# Antibody Fv variants against PqqD

The target was coenzyme PQQ synthesis protein D (PqqD) from Clostridia: MFNNSKKQENFLLYIPVKKHKAFEEKNNRVYLIFHHDKLIEKIARKLFKKPAITDIELDELGSEVWRLIDGDKNILQIVEKMREKFGEKCEPVNERLILFIRYLNKRNWINFKKSI

The starting Fv, numbered sequentially along its heavy (H:) and light (L:) chains, was: VH: QVQLVQSGAEVKKPGASVKVSCKASGYTFTDLEYHWVRQAPGQGLEWMGYIDVDYGTTSYHQNFKDRVTMTRDTSISTAYMELSRLRSDDTAVYYCARVGLLMEDPEDWLIWGQGTTVTVSS VL: DIVMSQSPSSLSASVGDRVTITCKSSQSLYNSNIEEDELAWYQQKPGKSPKLLIYWASNRHSGVPDRFSGSGSGTDFTLTISSLQPEDFATYYCQQDYKKWTFGQGTKLEIK

The predicted pose of the binder on its target:
């Protein structure tokens, strides 16, 4: 518990940066878009009848987090913006945001640069 | 709110194939990964592999990679696992597990299906 | 494969006891990109799907009672139940998520 608090404090100073650049907005939601355009993928599509594009829709809160990832705000600043916009709806925002961002990073959809 | 509903129990003979489905209720669109895990009677959990939603890539455990195929139909929010050349020691409960990227319902980021019993007997 | 070794394979305890279960991985589960040890603990009751208790070594999943805690780092991890309750009779699994998935062999907890 105590060690987790200190680790979370350090992580809140990280500045997330979008790495996955193909996305669009529709009906107040962010859609991450995965184009299957490489030659190998084109051959696999013809042989296996796979789609040319895959979408992943983020939920309402996740969509706003994605918009706030600008390469300038650290995670603490994102927390405060989420509270300003959603209030109680996003609580417990620290735990939710940390989990969400760590999964985005694990997927290589974002990376980090440190504030200090 | 999100549930994974798996197809019903199967009885198969050795040498046959089985295809288990795993359907996400409510058509959530934040799915990232579908994993398949089996459990033989009285035994532990055995990971079989997964399918990634973004590019549809698969990663199979070495023990299954020549017999298993994992697919997903995004239009109906359903994942599939097919195991071929069945043997009696493939008798198990087969689970699907879904990893989602959810900000609104963090308790739902990892969800398990109810399991599908597959019995392989001669 | 990352091998996960649980200890003990079974144990009996009384209601109110403090119970510990250990898990060792064959290599470090620390992911420096996310600064977490990618180790989870599950509870499974007979005929039921596994239920997530602890993720990333020490984080309680939503709705899990405070008596469940996880600790450890690197290769050595512990699940603790601080005051055993009748509903805690189950089998417990550790699981690594660092490179694919691997489960420990399980620990069956029986109530005396």
């Amino acid at each position: 518990m105590f060690n987790n608090s200190k680790k979370q404090e350090n992580f809140l100073l990280y500045i997330p940066v979008k790495k996955h650049k193909a996305f669009e907005e529709k009906n107040n939601r962010v859609y991450l878009i995965f184009h299957h355009d490489k030659l190998i993928e084109k051959i696999a599509r013809k042989l296996f009848k796979k789609p040319a594009i895959t979408d992943i829709e983020l939920d309402e809160l996740g969509s706003e987090v994605w918009r706030l990832i600008d390469g300038d705000k650290n995670i603490l600043q994102i927390v405060e913006k989420m509270r300003e916009k959603f209030g109680e709806k996003c609580e417990p925002v620290n735990e939710r945001l940390i989990l969400f961002i760590r999964y985005l990073n694990k997927r290589n959809w974002i990376n980090f640069k440190k504030s200090i | 709110q999100v549930q994974l509903v798996q197809s019903g129990a199967e009885v198969k003979k050795p040498g046959a194939s089985v295809k288990v489905s795993c359907k996400a209720s409510g058509y959530t669109f934040t799915d990232l990964e579908y994993h398949w895990v089996r459990q033989a009677p009285g035994q532990g959990l055995e990971w079989m592999g997964y399918i990634d939603v973004d590019y549809g890539t698969t990663s199979y455990h070495q023990n299954f990679k020549d017999r298993v195929t994992m697919t997903r139909d995004t239009s109906i929010s359903t994942a599939y696992m097919e195991l071929s050349r069945l043997r009696s020691d493939d008798t198990a409960v087969y689970y699907c597990a879904r990893v989602g990227l959810l900000m609104e319902d963090p308790e739902d980021w990892l969800i398990w299906g109810q399991g599908t019993t597959v019995t392989v007997s001669s | 494969d990352i091998v996960m070794s649980q200890s003990p394979s079974s144990l009996s305890a009384s209601v109110g006891d403090r119970v510990t279960i250990t898990c060792k991985s064959s290599q470090s589960l620390y992911n420096s990109n996310i600064e977490e040890d990618e180790l989870a603990w599950y509870q499974q009751k007979p005929g039921k799907s596994p239920k997530l208790l602890i993720y990333w070594a020490s984080n309680r999943h939503s709705g899990v009672p405070d008596r469940f805690s996880g600790s450890g780092s690197g290769t050595d991890f512990t699940l603790t139940i601080s005051s055993l309750q009748p509903e805690d009779f189950a089998t417990y699994y550790c699981q690594q998520d660092y490179k694919k998935w691997t489960f420990g062999q399980g620990t069956k907890l029986e109530i005396k």

All structures and binding changes here were computed, not measured.

## Trial 1: H:T30E + H:L101W

In the starting design, the initial reference, H:Thr30 grazed target Ile56, Glu57 and Leu58, while H:Leu101 rested against target Phe100, Tyr103 and Trp109. With both mutations applied, binding was predicted to weaken sharply. No reliable pose emerged. Tryptophan may have crowded the aromatic patch, but neither mutation was tested alone.

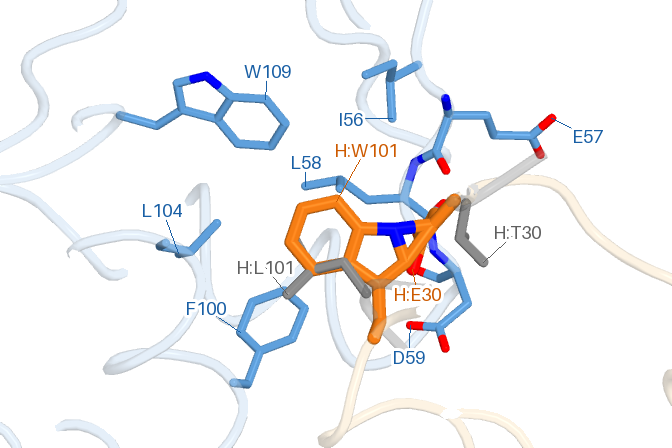
H:L101W and H:T30E overlaid on the reference pose near target Glu57, Phe100 and Trp109, with old side chains gray, new ones orange and target residues blue. Here and below, any dashes link polar atoms that lie close in one sampled model; some don't hold up in repeat predictions, and the text doesn't count them.

## Trial 2: H:P106D + L:D97Q

H:Pro106 lay against target Arg96, and L:Asp97 held target Lys106 through a salt bridge and a backbone hydrogen bond. The predicted effect on binding was strongly negative. The variant could not be placed confidently. Losing either proline's rigidity or aspartate's charge could have been responsible.

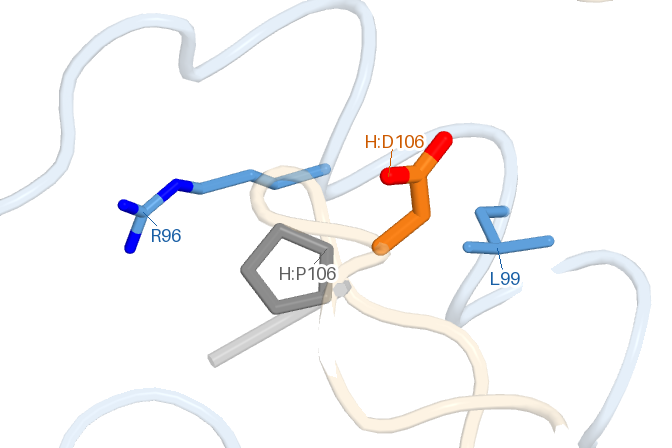
H:P106D overlaid on the reference pose beside target Arg96 and Leu99.

## Trial 3: H:L102E

H:Leu102 only brushed target Asp59 and Phe100. The mutation was predicted to be roughly neutral and was not kept. Glutamate sat near the like charge of target Asp59, and backbone hydrogen bonds were lost elsewhere, perhaps offset by new packing from H:Phe29 and L:Ile34.

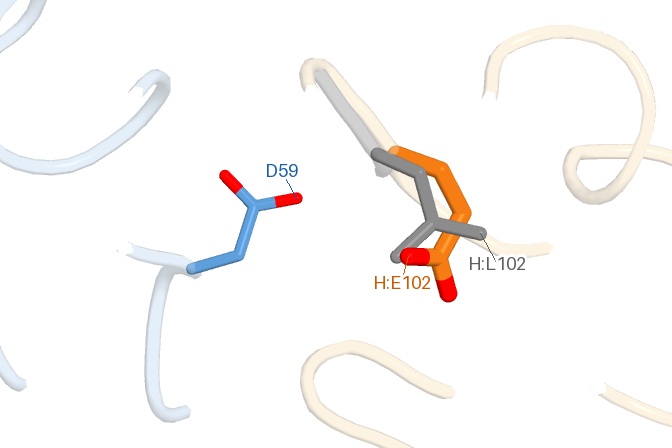
H:L102E beside target Asp59.

## Trial 4: H:F29E

H:Phe29, in CDR-H1, leaned on target Glu57. With this mutation, the modelled Fv bound less readily. It adopted a different pose, with H:Glu29 contacting target Lys6, Gln8 and Arg102. Repulsion from target Glu57 may have disfavored the original arrangement.

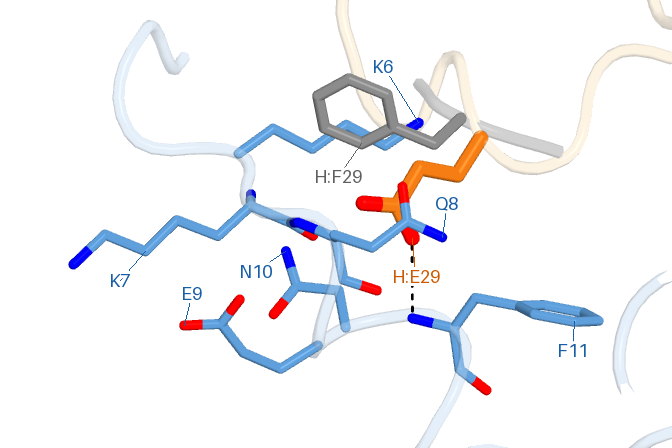
H:F29E near target Lys6 and Gln8, with the old binder overlaid on the new pose.

## Trial 5: H:D54V

H:Asp54, in CDR-H2, touched target Phe34 and Ile56 and formed a salt bridge with Arg107. Predicted recognition improved, and this variant became the reference. Valine gave up the salt bridge but kept the packing, added target Trp109, and made backbone hydrogen bonds to target His36 and Thr54. This largely hydrophobic patch probably suited a small nonpolar group better than a carboxylate, which is costly to strip of water.

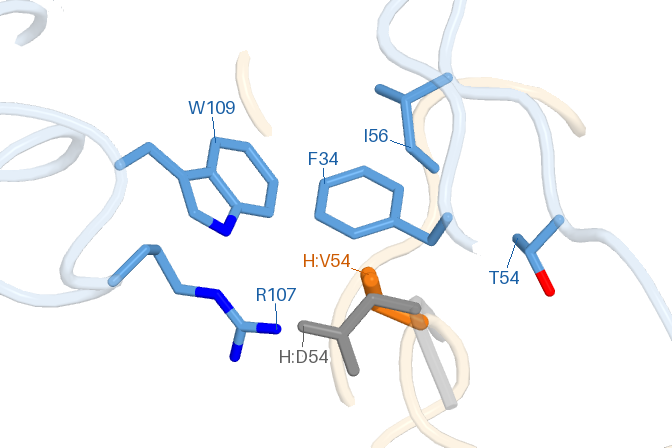
H:D54V among target Phe34, Ile56, Arg107 and Trp109.

## Trial 6: H:E104D

H:Glu104, in CDR-H3, lay against target Asp59, Glu60 and Leu61 despite the like charges. It hydrogen-bonded to the backbone of the latter two, while its own backbone bonded to target Asp59 and Arg96. Against the reference, the variant's predicted hold was far looser. Without a dependable pose, the contacts could not explain why shortening this side chain cost so much.

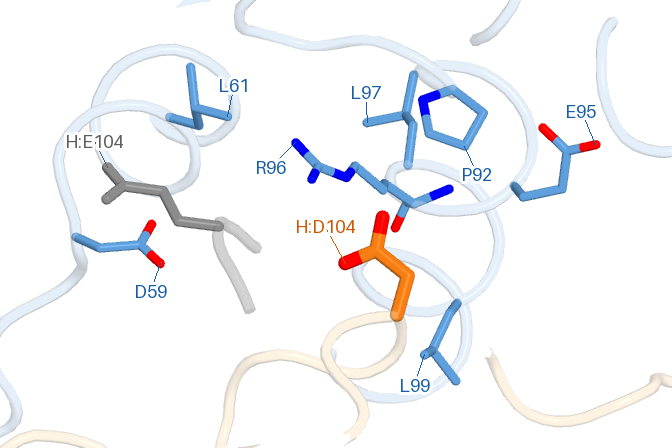
H:E104D overlaid on the reference pose near target Asp59, Leu61 and Arg96.

## Trial 7: H:M103N

H:Met103 filled a pocket between target helices, lined by Leu61, Gly62, Val65, Met82, Arg96, Leu97 and Phe100. With asparagine there, binding was expected to weaken greatly. The pose was uncertain, but a short polar amide would probably leave this greasy pocket underfilled.

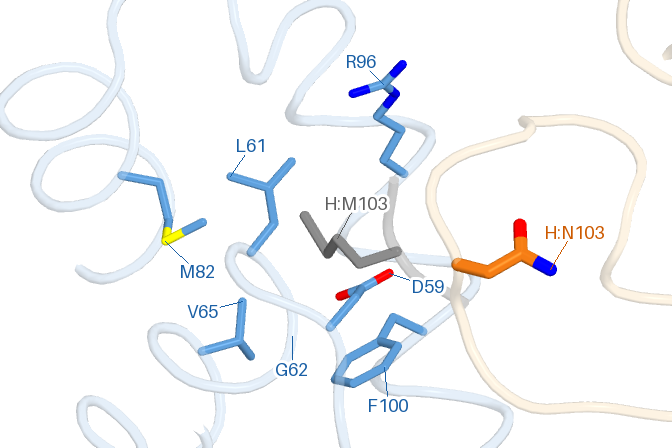
H:M103N overlaid on the reference pose among target Leu61, Val65, Met82 and Phe100.

## Trial 8: H:V54Y + L:R60V

H:Val54 sat against target Phe34, Ile56 and Trp109, whereas L:Arg60 had no lasting target contact. The computed effect was strongly negative. No pose could be trusted. Tyrosine may have been too bulky for the valine's site, although the light-chain mutation could also have contributed.

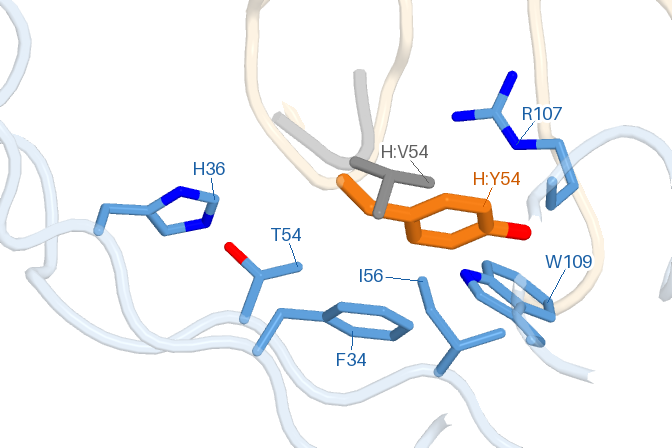
H:V54Y with target Phe34, His36, Ile56 and Trp109.

## Trial 9: H:E104T

This trial again replaced H:Glu104, which lay along target Asp59, Glu60 and Leu61. Threonine was predicted to be about neutral, so the reference stood. It kept the backbone hydrogen bonds to target Asp59 and Arg96 and made a further hydrogen bond to Asp59. Relief of charge repulsion may have balanced the lost contacts with target Glu60 and Leu61.

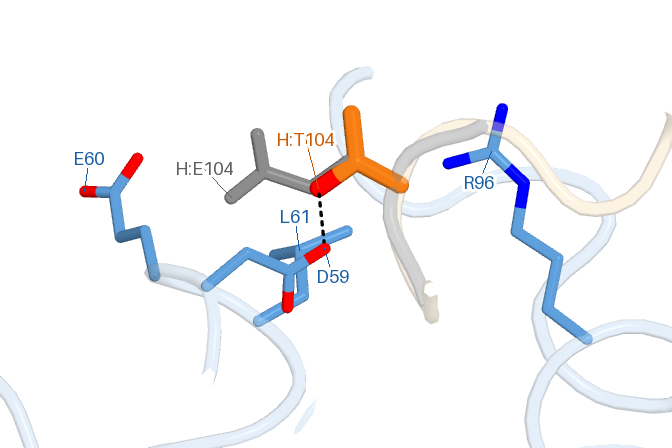
H:E104T beside target Asp59, Glu60, Leu61 and Arg96.

## Trial 10: H:Y55L

H:Tyr55 packed against target Phe34 and hydrogen-bonded to Trp109 and, through its backbone, His36. Carrying leucine, the Fv was predicted to bind less readily. H:Leu55 merely skimmed target His36 and Arg107, and H:Glu104 lost its bonds to the target backbone. The missing ring and hydroxyl plausibly contributed.

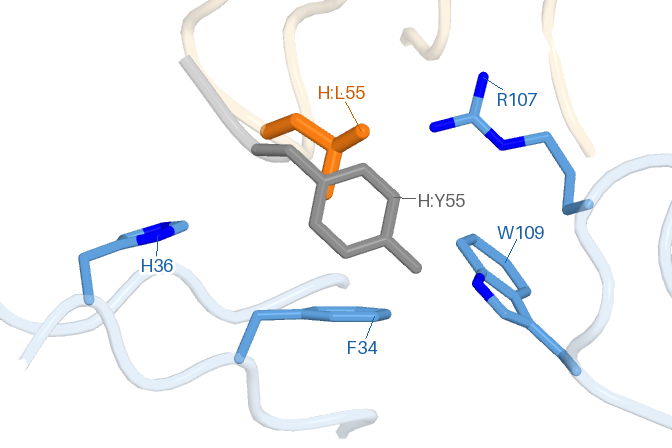
H:Y55L near target Phe34, His36, Arg107 and Trp109.

## Trial 11: L:N33S

L:Asn33, in CDR-L1, made glancing contact with target Asn105 and Phe112. Predicted recognition about equaled that of the reference, which was retained. Serine touched those residues and target Tyr14 just as lightly, suggesting that this side chain contributed little.

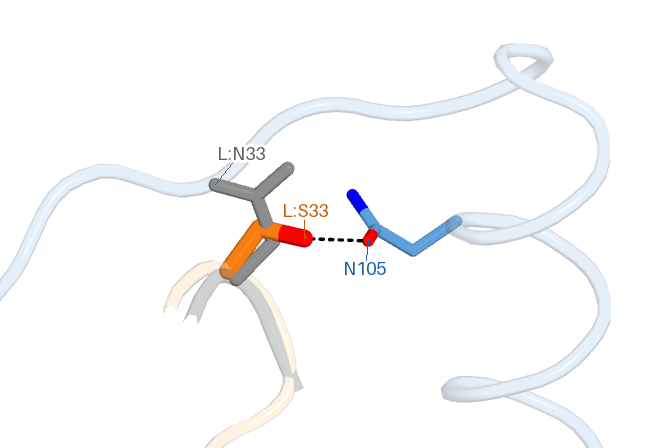
L:N33S beside target Asn105.

## Trial 12: H:V99G + L:Y55L

H:Val99 contacted target Tyr103, and the framework residue L:Tyr55 contacted target Leu99. The variant's computed hold was neither clearly firmer nor looser, and it was set aside. Glycine made no stable contact, and leucine only grazed target Tyr103. Both original contacts therefore seemed dispensable.

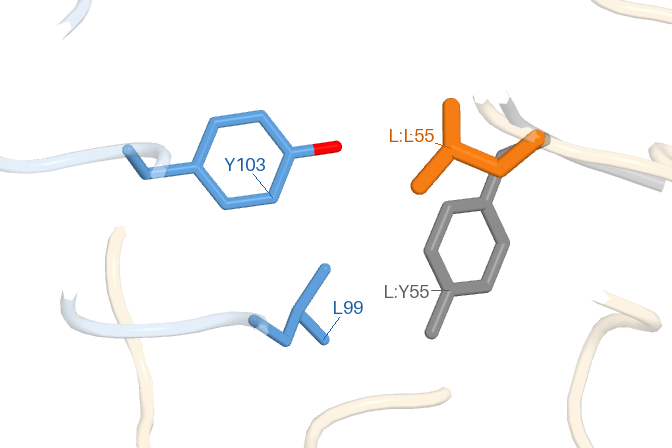
L:Y55L near target Leu99 and Tyr103.

## Trial 13: H:Y55D + H:M103F

H:Tyr55 engaged target Phe34, His36 and Trp109, while H:Met103 occupied the helical pocket. With both replaced, binding was predicted to stay about the same, leaving the reference unchanged. Phenylalanine kept most pocket contacts, consistent with a need for hydrophobic bulk. H:Asp55 only brushed target Arg45, Pro51 and Ile53, but H:Leu32 gained packing against target Arg107, and H:Arg72 bonded to the backbone of target Ala52. These gains, or the phenylalanine, may have compensated for the tyrosine.

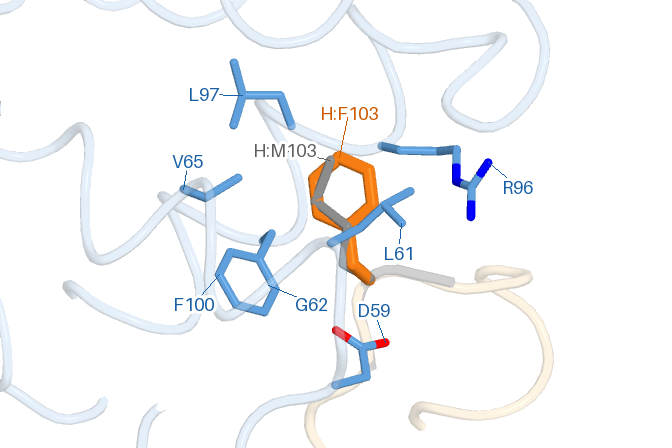
H:M103F among target Leu61, Val65, Leu97 and Phe100.

## Trial 14: H:L102E + H:E104D

H:Leu102 lightly touched target Asp59 and Phe100, and H:Glu104 ran along target Asp59 to Leu61. The predicted effect was positive, making this the new reference. H:Asp104 reproduced the glutamate's contacts, and H:Glu102 sat near target Asp59. Elsewhere, H:Leu32 gained contact with target Arg107 while H:Met103 lost target Val65.

These contacts did not explain the gain. Alone, H:L102E had been neutral in the starting design and H:E104D strongly unfavorable, so the pair may have acted jointly on the loop's shape.

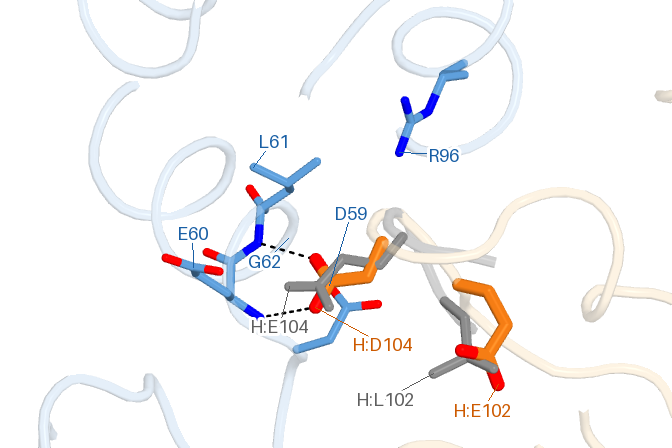
H:E104D and H:L102E near target Asp59, Glu60, Leu61 and Arg96.

## Trial 15: H:V54W

H:Val54 still nestled against target Phe34, Ile56 and Trp109. Tryptophan was predicted to be highly detrimental. It lay along target Thr54, Asp55 and Ile56, with a backbone hydrogen bond to His36, but no longer packed against Phe34 or Trp109. As with tyrosine, the ring was probably too large.

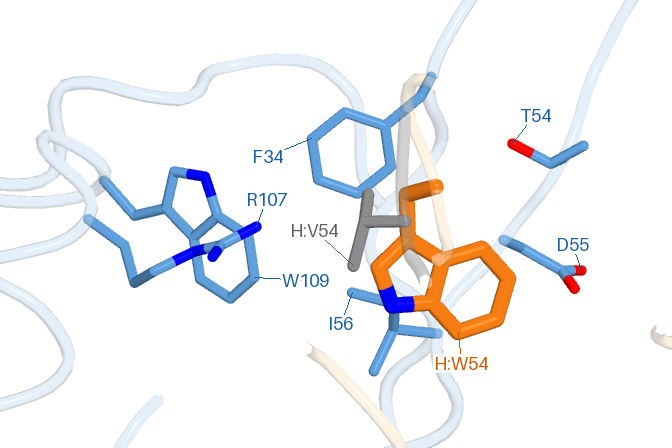
H:V54W with target Phe34, Thr54, Asp55, Ile56 and Trp109.

## Trial 16: H:G56D

H:Gly56 had no persistent target contact. With aspartate there, the modelled Fv bound more readily and became the reference. H:Asp56 packed against Lys50 in a target loop and formed a salt bridge with it, the likely source of the gain. H:Met103 also regained target Val65, while some light-chain contacts shifted.

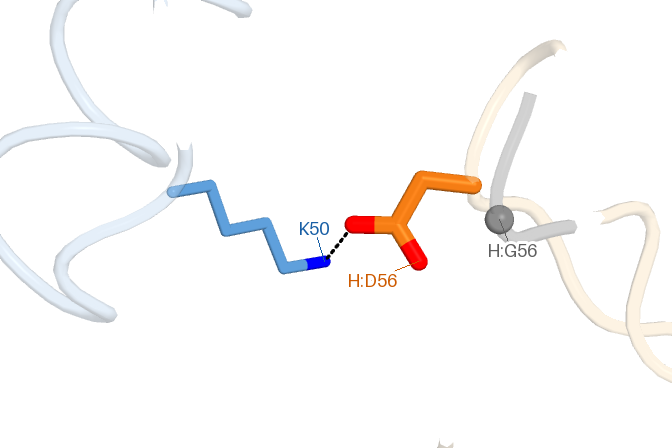
H:G56D beside target Lys50.

## The best design and what the predictions favored

The best design carried H:D54V + H:G56D + H:L102E + H:E104D, had a confidently modelled interface, and was predicted to bind far better than the start: VH: QVQLVQSGAEVKKPGASVKVSCKASGYTFTDLEYHWVRQAPGQGLEWMGYIDVVYDTTSYHQNFKDRVTMTRDTSISTAYMELSRLRSDDTAVYYCARVGLEMDDPEDWLIWGQGTTVTVSS VL: DIVMSQSPSSLSASVGDRVTITCKSSQSLYNSNIEEDELAWYQQKPGKSPKLLIYWASNRHSGVPDRFSGSGSGTDFTLTISSLQPEDFATYYCQQDYKKWTFGQGTKLEIK

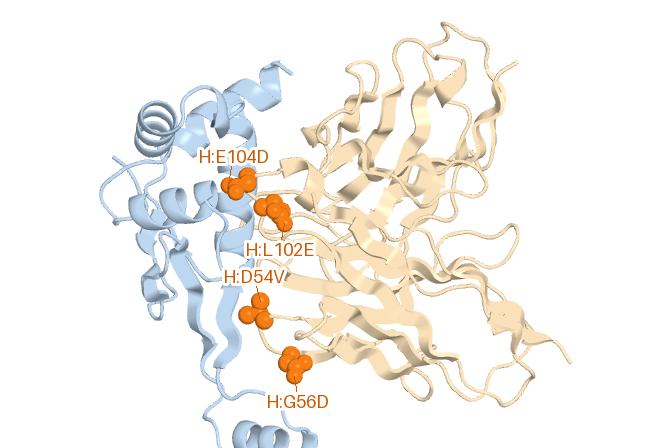
The final complex, with the target pale blue, the binder pale orange and side chains that differ from the start as orange spheres.

The predictions favored hydrophobic side chains sized to their sites: valine at H:54 against target Phe34, Ile56 and Trp109, and methionine, or possibly phenylalanine, at H:103 in the helical pocket. H:Phe29 and H:Tyr55 were worth keeping, as was probably H:Leu101.

Around this core, the favored design met target bases with acids: H:Asp56 with Lys50, H:Glu33 and H:Asp52 with Arg107, L:Glu36 with Lys7 and Arg102, and L:Glu38 and L:Asp97 with Lys106. Of these, only H:Asp56 was tested in isolation. At H:104, glutamate and threonine both preserved the backbone bonds to target Asp59 and Arg96, while aspartate was favored only alongside H:Glu102.

The predictions argued against large aromatics at H:54, a short polar residue at H:103, glutamate at H:29, leucine at H:55, and H:E104D on its own.